# A minibinder for Flavobacterium 3-methyl-2-oxobutanoate hydroxymethyltransferase

Target sequence: MKKLFFVFFLVTNVIRAQEIEPKNVIENFFNGFHKKDTLALRATTHKDIVMQSVAKTKEGNKVTTESFSNFLKSIKSLPENLVFEERILDYKVQSDGLLAHVWTPYEFYVNGNLSHKGTNSFTLVKEKEQWVIIHIIDTRMR

Starting binder: DDDDADLDPEVVEFMREQKAKNGLSDEAYQAMKKIVKENKDKISPGFLMIFTDSLAQELKKLEAQ

Modelled complex:
């Protein structure tokens, strides 16, 4: 009986819940994005997510804010044959266990042709043992 | 051009860049602008530039026919 209980104890300790790290959440976000999979995108994001962009204009830098629902609607409004890829050049991750930041320089391709470049800044929070994105702000440079 | 007043200036600048990049005729450029304006309320400005990029590539193919 002790040997059988010891084997059960070892097996249960190996089958611990796996936590998806901040980088993996961002990878899942981009996979959903490229597939235009709105359910996958929602699964990686906090309900109160804020999405922003910074663009250089003739009048200076302009910050825009877009609701997550409008982001998803825009993706669904694109032609089905339009293929885009946000190619991530690096993942720079910082975390204290409750808050995480991921810095991602990127190149954006449309139908296999380079469209623009920039950087994403992702803020994630840990909620019920799950990292979720609560803020995205990007730059766009052509 | 007053026709551009309905569009975000960044989108207008991007359309002009796409015209030059893809060698579009004035006719193709006007067709591109019309289609972009027809979609500006369905698609956010950031995605509208992605849409415009794809559209410019398609117009280039059609003009090469």
């Amino acid at each position: 009986m002790k040997k059988l209980f010891f084997v059960f104890f070892l097996v249960t300790n190996v089958i611990r819940a796996q936590e998806i790290e901040p980088k993996n959440v961002i990878e899942n976000f981009f996979n959903g994005f490229h597939k235009k999979d709105t359910l996958a995108l929602r699964a990686t994001t906090h309900k109160d997510i804020v999405m922003q962009s910074v663009a250089k204009t003739k009048e200076g830098n302009k910050v825009t804010t877009e609701s997550f629902s409008n982001f998803l609607k825009s993706i669904k409004s694109l032609p089905e044959n339009l293929v885009f890829e946000e190619r991530i050049l690096d993942y720079k991750v910082q975390s204290d266990g409750l808050l995480a930041h991921v810095w991602t320089p990127y190149e954006f391709y449309v139908n296999g042709n380079l469209s623009h470049k920039g950087t994403n800044s992702f803020t994630l929070v840990k909620e019920k043992e799950q990292w979720v994105i609560i803020h995205i702000i990007d730059t766009r440079m052509r | 051009d007053d026709d551009d007043a309905d569009l975000d200036p960044e989108v207008v600048e991007f359309m002009r860049e796409q015209k030059a990049k893809n060698g579009l005729s004035d006719e193709a450029y006007q067709a591109m602008k019309k289609i972009v304006k027809e979609n500006k309320d369905k698609i956010s400005p950031g995605f509208l530039m992605i849409f415009t990029d794809s559209l410019a590539q398609e117009l280039k193919k059609l003009e090469a026919q």

All structures and outcomes here are a model's predictions, plausible but untested by measurement.

## Helix 3 and the target's hydrophobic patch

The p.Ile43Val/p.Phe47Trp change sharply decreased the starting binder's predicted affinity. Its Phe47, on helix 3, had nestled among target Phe33, Phe71, Ser74, Ile75 and Leu78, which loop residue Ile43 only skirted. The mutant docked differently, with both new side chains against target Gln130. Tryptophan may have been too bulky for the original site.

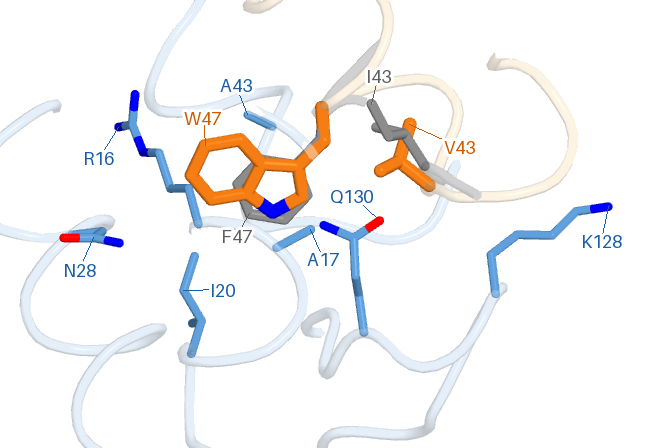
Superimposed binders show p.Ile43Val/p.Phe47Trp near target Ile20, Ala43 and Gln130, with old side chains gray, new ones orange and target residues blue. Only one of the repeated predictions is pictured each time, with dashes for its possible hydrogen bonds; the discussion ignores those that don't recur across predictions.

Probably, p.Ser44Thr/p.Asp53Ser left the binder holding less tightly than the starting design. Binder Ser44 had hydrogen-bonded to target Glu66 and Ser74, and binder Asp53 to target Ser115. These links vanished as the mutant repositioned, bringing its Thr44 to target Gln18.

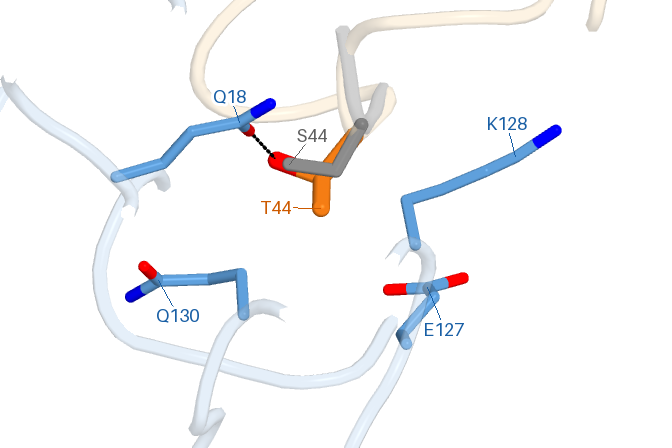
Superimposed binders show p.Ser44Thr near target Gln18, Glu127, Lys128 and Gln130.

Predicted binding after p.Phe47Tyr/p.Ser54Leu was far worse than that of the starting design. The model could not place this mutant reliably. Tyrosine would bring a hydroxyl into a greasy site, while leucine could not reproduce binder Ser54's hydrogen bond to target Asn111.

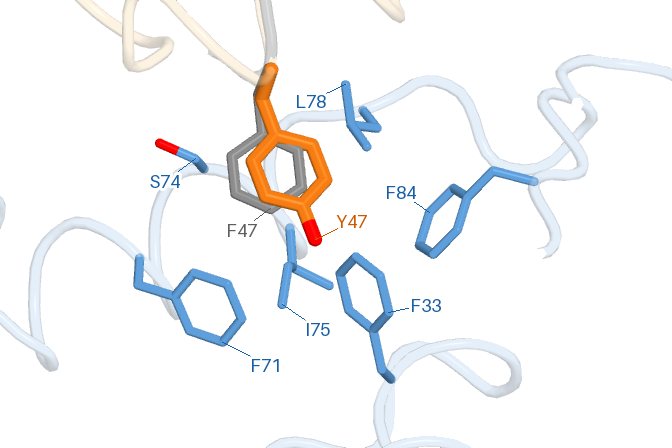
An overlay on the earlier pose shows p.Phe47Tyr among target Phe33, Phe71, Ile75 and Leu78.

The p.Phe14Tyr/p.Phe47Tyr mutant also performed far worse in the model. Binder Phe14, on helix 1, had rested on target Arg142. In an altered pose, the binder's Tyr14 met target Leu39 and its Tyr47 met target Gln18 and Gln130, again suggesting that enlarging residue 47 was unhelpful.

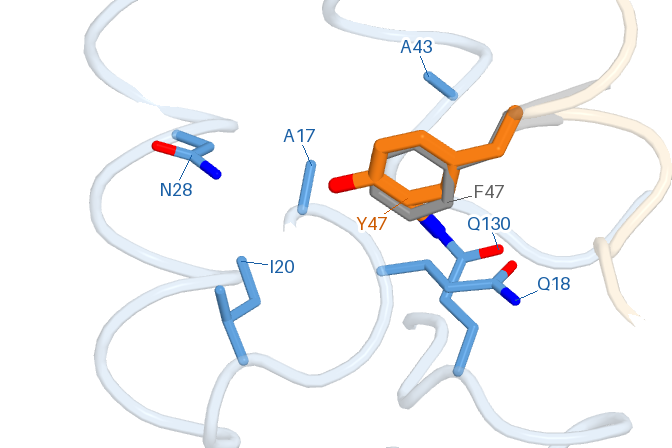
Superimposed binders show p.Phe47Tyr near target Gln18 and Gln130.

Swapping in p.Lys42Arg/p.Phe51Arg gave a much weaker predicted binder than the starting design. Binder Phe51 had lain against target Pro79, a nonpolar neighbor that probably suited a charge poorly. The mutant docked another way, and its Arg42, replacing a peripheral helix 2 lysine, formed a salt bridge with target Glu129.

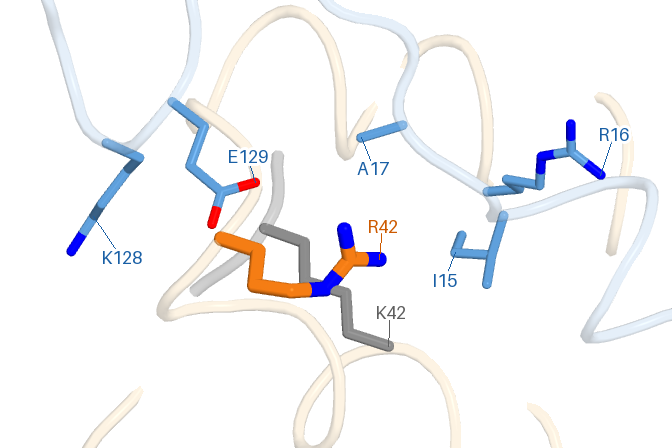
Superimposed binders show p.Lys42Arg near target Lys128 and Glu129.

The p.Glu10Ala/p.Phe47Val change increased predicted affinity, making this mutant the best design so far. Binder Val47 gave up target Phe33 but kept Phe71, Ser74, Ile75 and Leu78, so a smaller hydrophobe apparently sufficed. Binder residue 10 remained marginal, while the binder's Glu17 gained a salt bridge to target Arg140 and its Asp8 lost one to target Lys62. Neither substitution could be credited alone.

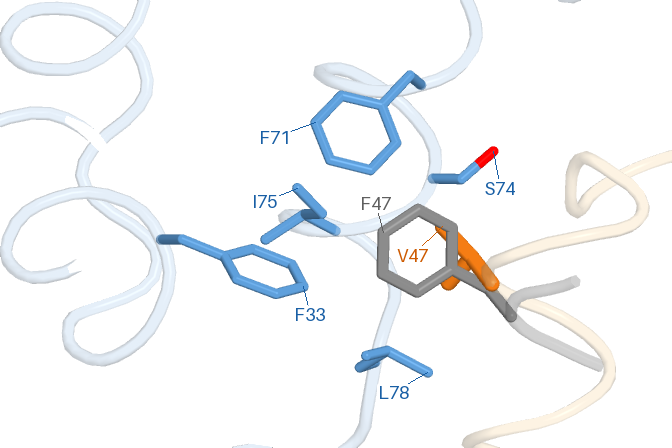
The p.Phe47Val substitution is shown with target Phe33, Phe71, Ser74, Ile75 and Leu78.

## Helix 1 and the target's arginines

Most likely, p.Phe14Tyr/p.Lys21Tyr left binding much looser than in the best design so far. Binder Tyr14 added hydrogen bonds to target Ser115 and His116. However, binder Tyr21 lay against target Arg142, abandoning the lysine's hydrogen bond to the backbone of target Leu114, and binder Glu17 lost its bridge to target Arg140. The losses may have outweighed the gains.

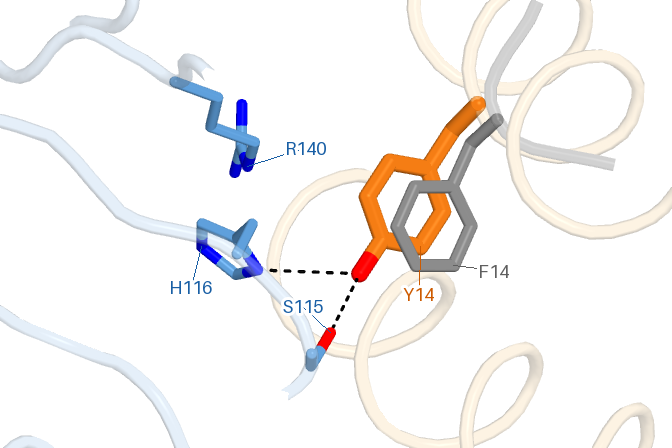
The p.Phe14Tyr substitution is shown with target Ser115, His116 and Arg140.

Predicted binding after p.Glu17Ile/p.Pro45Ile was on par with the best design so far, which was retained. Binder Ile17 surrendered the glutamate's salt bridges to target Arg140 and Arg142. Binder Ile45, on helix 3, reached target Thr64 as well as Glu66, and binder Asp8 regained target Lys62. Either these gains compensated or the exposed bridges had contributed little.

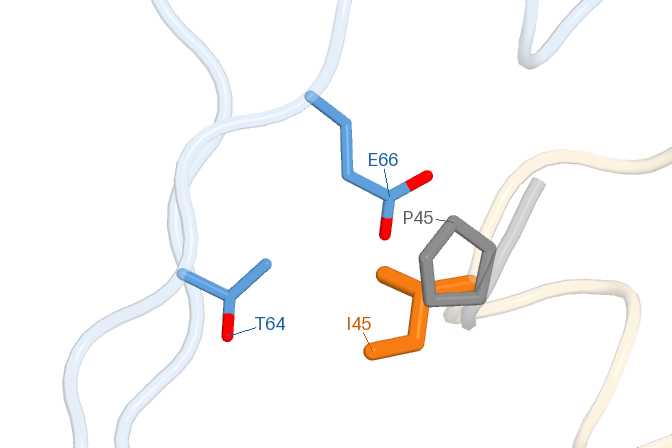
The p.Pro45Ile substitution is shown with target Thr64 and Glu66.

The p.Glu17Asp/p.Asp53Leu mutant performed far worse in the model than the best design so far, and had no trustworthy placement. Since binder Glu17 had just proved replaceable, suspicion fell on binder residue 53, where leucine could not hydrogen-bond to target Ser115.

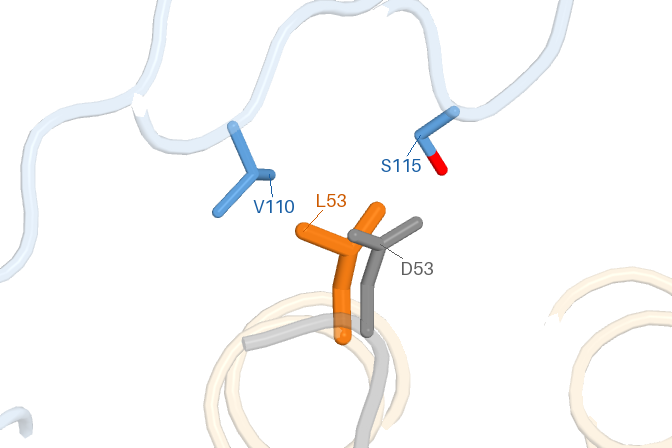
The p.Asp53Leu substitution is shown with target Val110 and Ser115.

Swapping in p.Asp8His/p.Met49Ile gave a stronger predicted binder, which became the best design so far. In the binder's N-terminal loop, Asp8 had only grazed target Thr64, whereas His8 lay against it and formed a hydrogen bond, as an imidazole ring readily can. Binder Ile49 leaned on target Arg140 as methionine had. The binder's Ile50 and Phe51 also picked up target Leu82 and Pro79, respectively, suggesting a snugger helix 3.

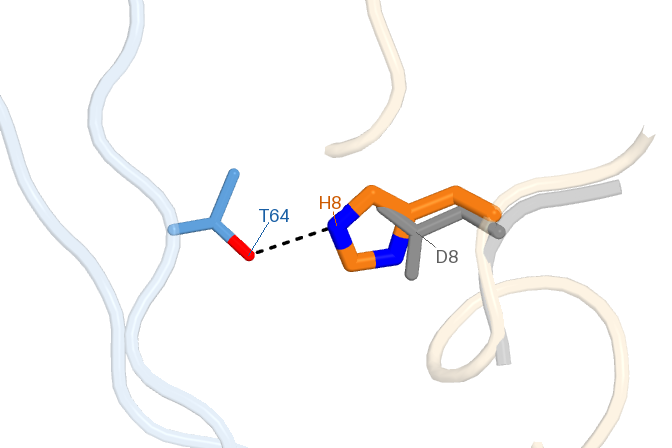
The p.Asp8His substitution is shown with target Thr64.

The p.Ala10Lys/p.Ile43Arg change greatly decreased predicted affinity relative to that design, and no dependable pose emerged. Both original side chains had made only glancing contact. Binder Lys10 would put a positive charge near target Lys56 and Arg140, so repulsion was one possible cause.

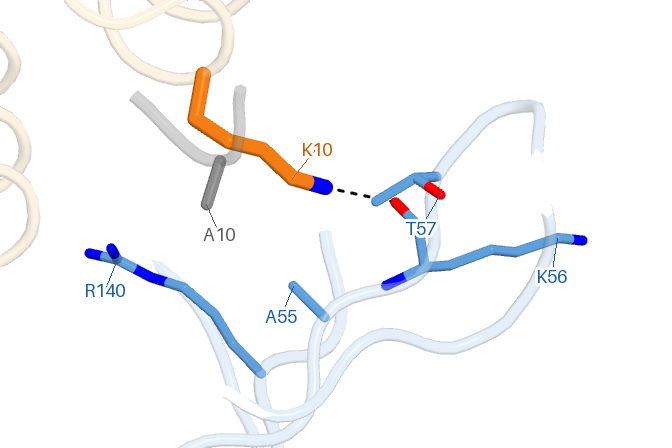
The p.Ala10Lys substitution is shown with target Ala55, Lys56, Thr57 and Arg140.

Probably, p.Phe14Lys/p.Gln18Gly loosened binding compared with the best design so far. Binder Lys14 hydrogen-bonded to target Ser115, which phenylalanine had merely brushed, and binder residue 18 made no lasting contact in either form. The contacts did not explain the decline, though glycine can destabilize a helix.

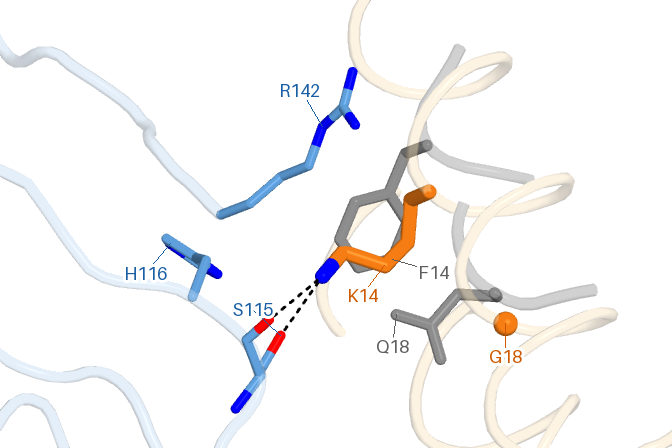
The p.Phe14Lys/p.Gln18Gly substitutions are shown with target Ser115, His116 and Arg142.

Predicted binding after p.Lys21Gln/p.Ile49Glu was far worse than that of the best design so far. Binder Glu49 traded packing on target Arg140 for a salt bridge, but the shorter binder Gln21 lost the backbone of target Leu114. As with tyrosine at position 21, a new polar contact elsewhere apparently could not make up for the lysine.

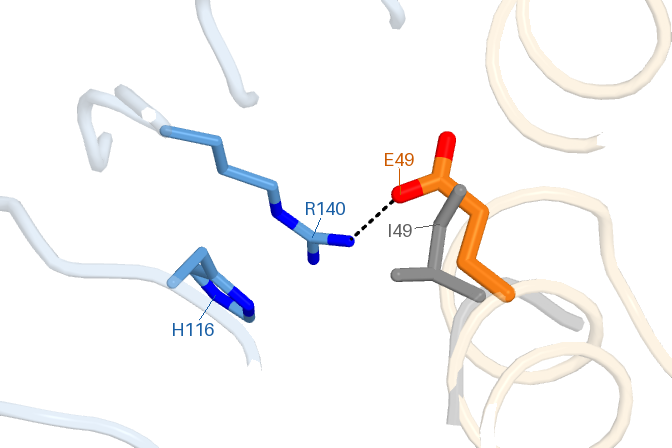
The p.Ile49Glu substitution is shown with target His116 and Arg140.

## The loop before helix 3 and the flanking target strands

The p.Ile43Tyr/p.Ser44Thr mutant performed better in the model and became the best design so far. Where isoleucine had hardly reached, binder Tyr43 spread across target Ser74, Ser77 and Leu78 and hydrogen-bonded to the Ser77 backbone. A ring with a polar tip plausibly suited this mixed surface. Binder Thr44 lost serine's side-chain hydrogen bonds but kept the backbone link to target Ser74 and packed against target Asn70. Its success in this pairing suggested that the earlier p.Ser44Thr/p.Asp53Ser setback owed more to losing binder Asp53.

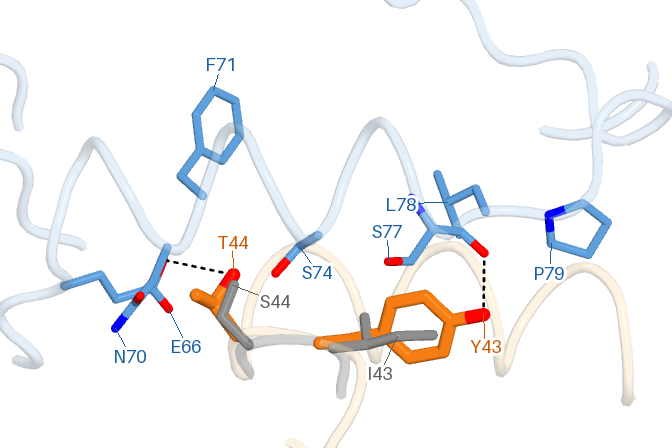
The p.Ile43Tyr/p.Ser44Thr substitutions are shown with target Glu66, Asn70, Ser74, Ser77 and Leu78.

Swapping p.Glu13Tyr/p.Ile50Trp into that design gave a much weaker predicted binder. Binder Tyr13 added target Thr57 to its contact with Lys56. Binder Ile50 had fitted against target Leu82, Phe84 and Phe108; tryptophan left Leu82 and reached Phe33, Ile75 and Leu78. Its bulk may have shifted the binder, whose His8 and Pro9 both lost target Lys62.

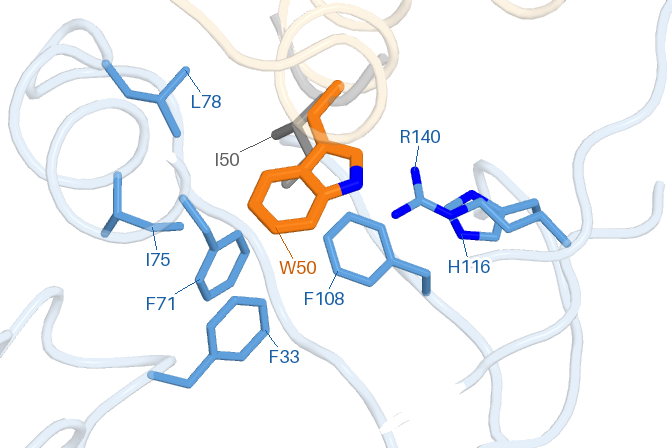
The p.Ile50Trp substitution is shown with target Phe33, Ile75, Leu78 and Phe108.

The p.Pro9Leu/p.Asp53Tyr change sharply decreased predicted affinity relative to the best design so far. Binder Leu9 kept target Thr57 but lost Lys62. Binder Tyr53 exchanged the hydrogen bond to target Ser115 for one to the Leu114 backbone, while the binder's Ser54 and Gln57 lost theirs to target Asn111 and the Val110 backbone. The large ring probably disturbed this polar network.

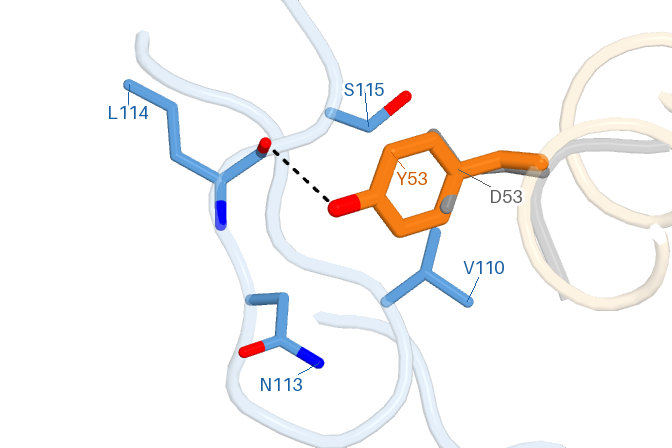
The p.Asp53Tyr substitution is shown with target Val110, Asn113, Leu114 and Ser115.

In all likelihood, p.Ile50Met/p.Asp53Asn left binding far looser than in the best design so far, and the model found no convincing pose. Methionine is more flexible than isoleucine, and asparagine lacks aspartate's charge. Either difference could have mattered, at target Phe108 or Ser115 respectively.

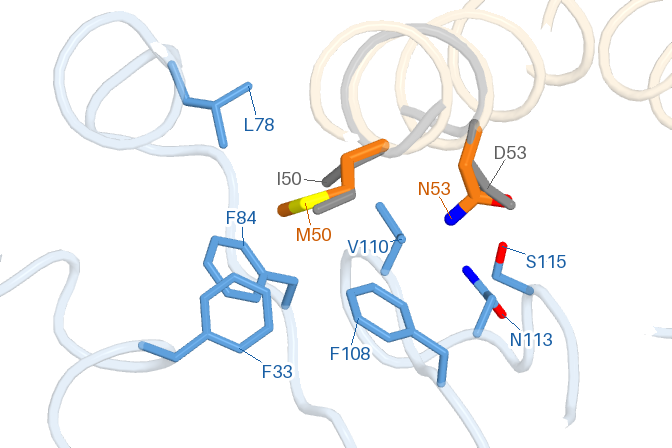
An overlay on the earlier pose shows p.Ile50Met/p.Asp53Asn with target Phe84, Phe108, Val110 and Ser115.

Predicted binding after p.Ala10Gly/p.Glu13Leu was about equal to that of the best design so far, which was kept. Binder Gly10 stayed peripheral like alanine, and binder Leu13 touched target Thr57 as well as Lys56. This edge of helix 1 seemed tolerant of such changes.

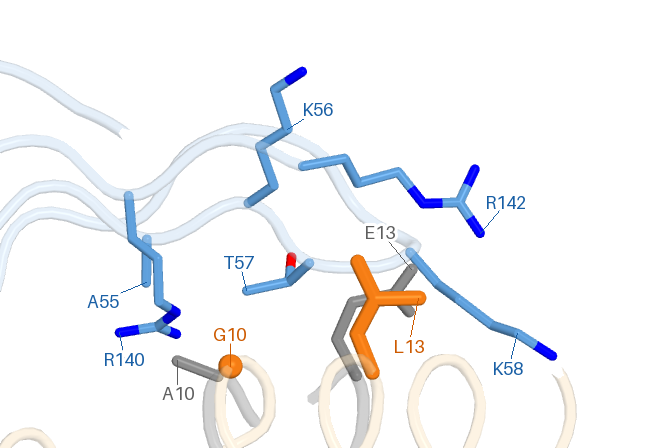
The p.Ala10Gly/p.Glu13Leu substitutions are shown with target Ala55, Lys56, Thr57 and Arg140.

## The whole interface

The overall best design carried p.Asp8His/p.Glu10Ala/p.Ile43Tyr/p.Ser44Thr/p.Phe47Val/p.Met49Ile. It was predicted to bind far better than the starting design, with a confidently modelled interface.

Final binder: DDDDADLHPAVVEFMREQKAKNGLSDEAYQAMKKIVKENKDKYTPGVLIIFTDSLAQELKKLEAQ

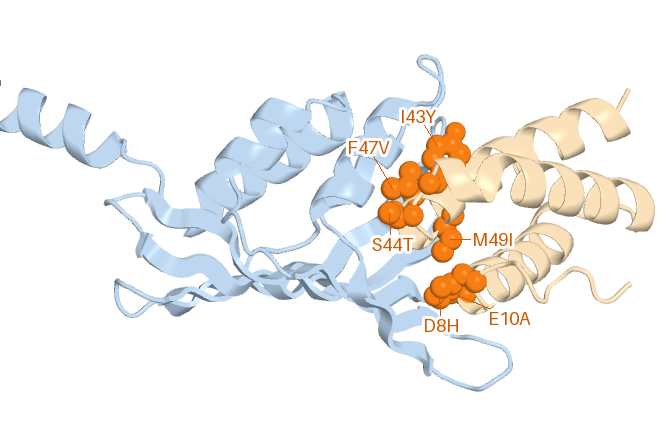
The final complex shows the target in pale blue and the binder in pale orange, with side chains that differ from the start as orange spheres.

Because substitutions came in pairs, each preference remained an inference. The predictions favored compact, branched hydrophobes on binder helix 3: Val47 against target Phe71, Ile75 and Leu78, Ile50 against target Leu82, Phe84 and Phe108, and Ile49 on target Arg140. Beside this core, they favored short polar side chains, with binder Asp53 bonded to target Ser115 and binder Ser54 to target Asn111, backed by binder Gln57 at target Asn113. Every mutant that replaced Asp53 fared worse.

Around the rim, the predictions favored rings able to both pack and hydrogen-bond, namely binder Tyr43 at target Ser77 and binder His8 at target Thr64. They also favored a small hydroxyl-bearing residue at binder position 44 and the long Lys21 reaching the backbone of target Leu114. Binder positions 13, 17 and 45 allowed some latitude.

The changes to avoid, on these predictions, were tryptophan or tyrosine at binder position 47, tryptophan or methionine at 50, added charge at 49 or 51, positive charge at 10 or 43, and giving up Asp53 or Lys21 for a new contact elsewhere.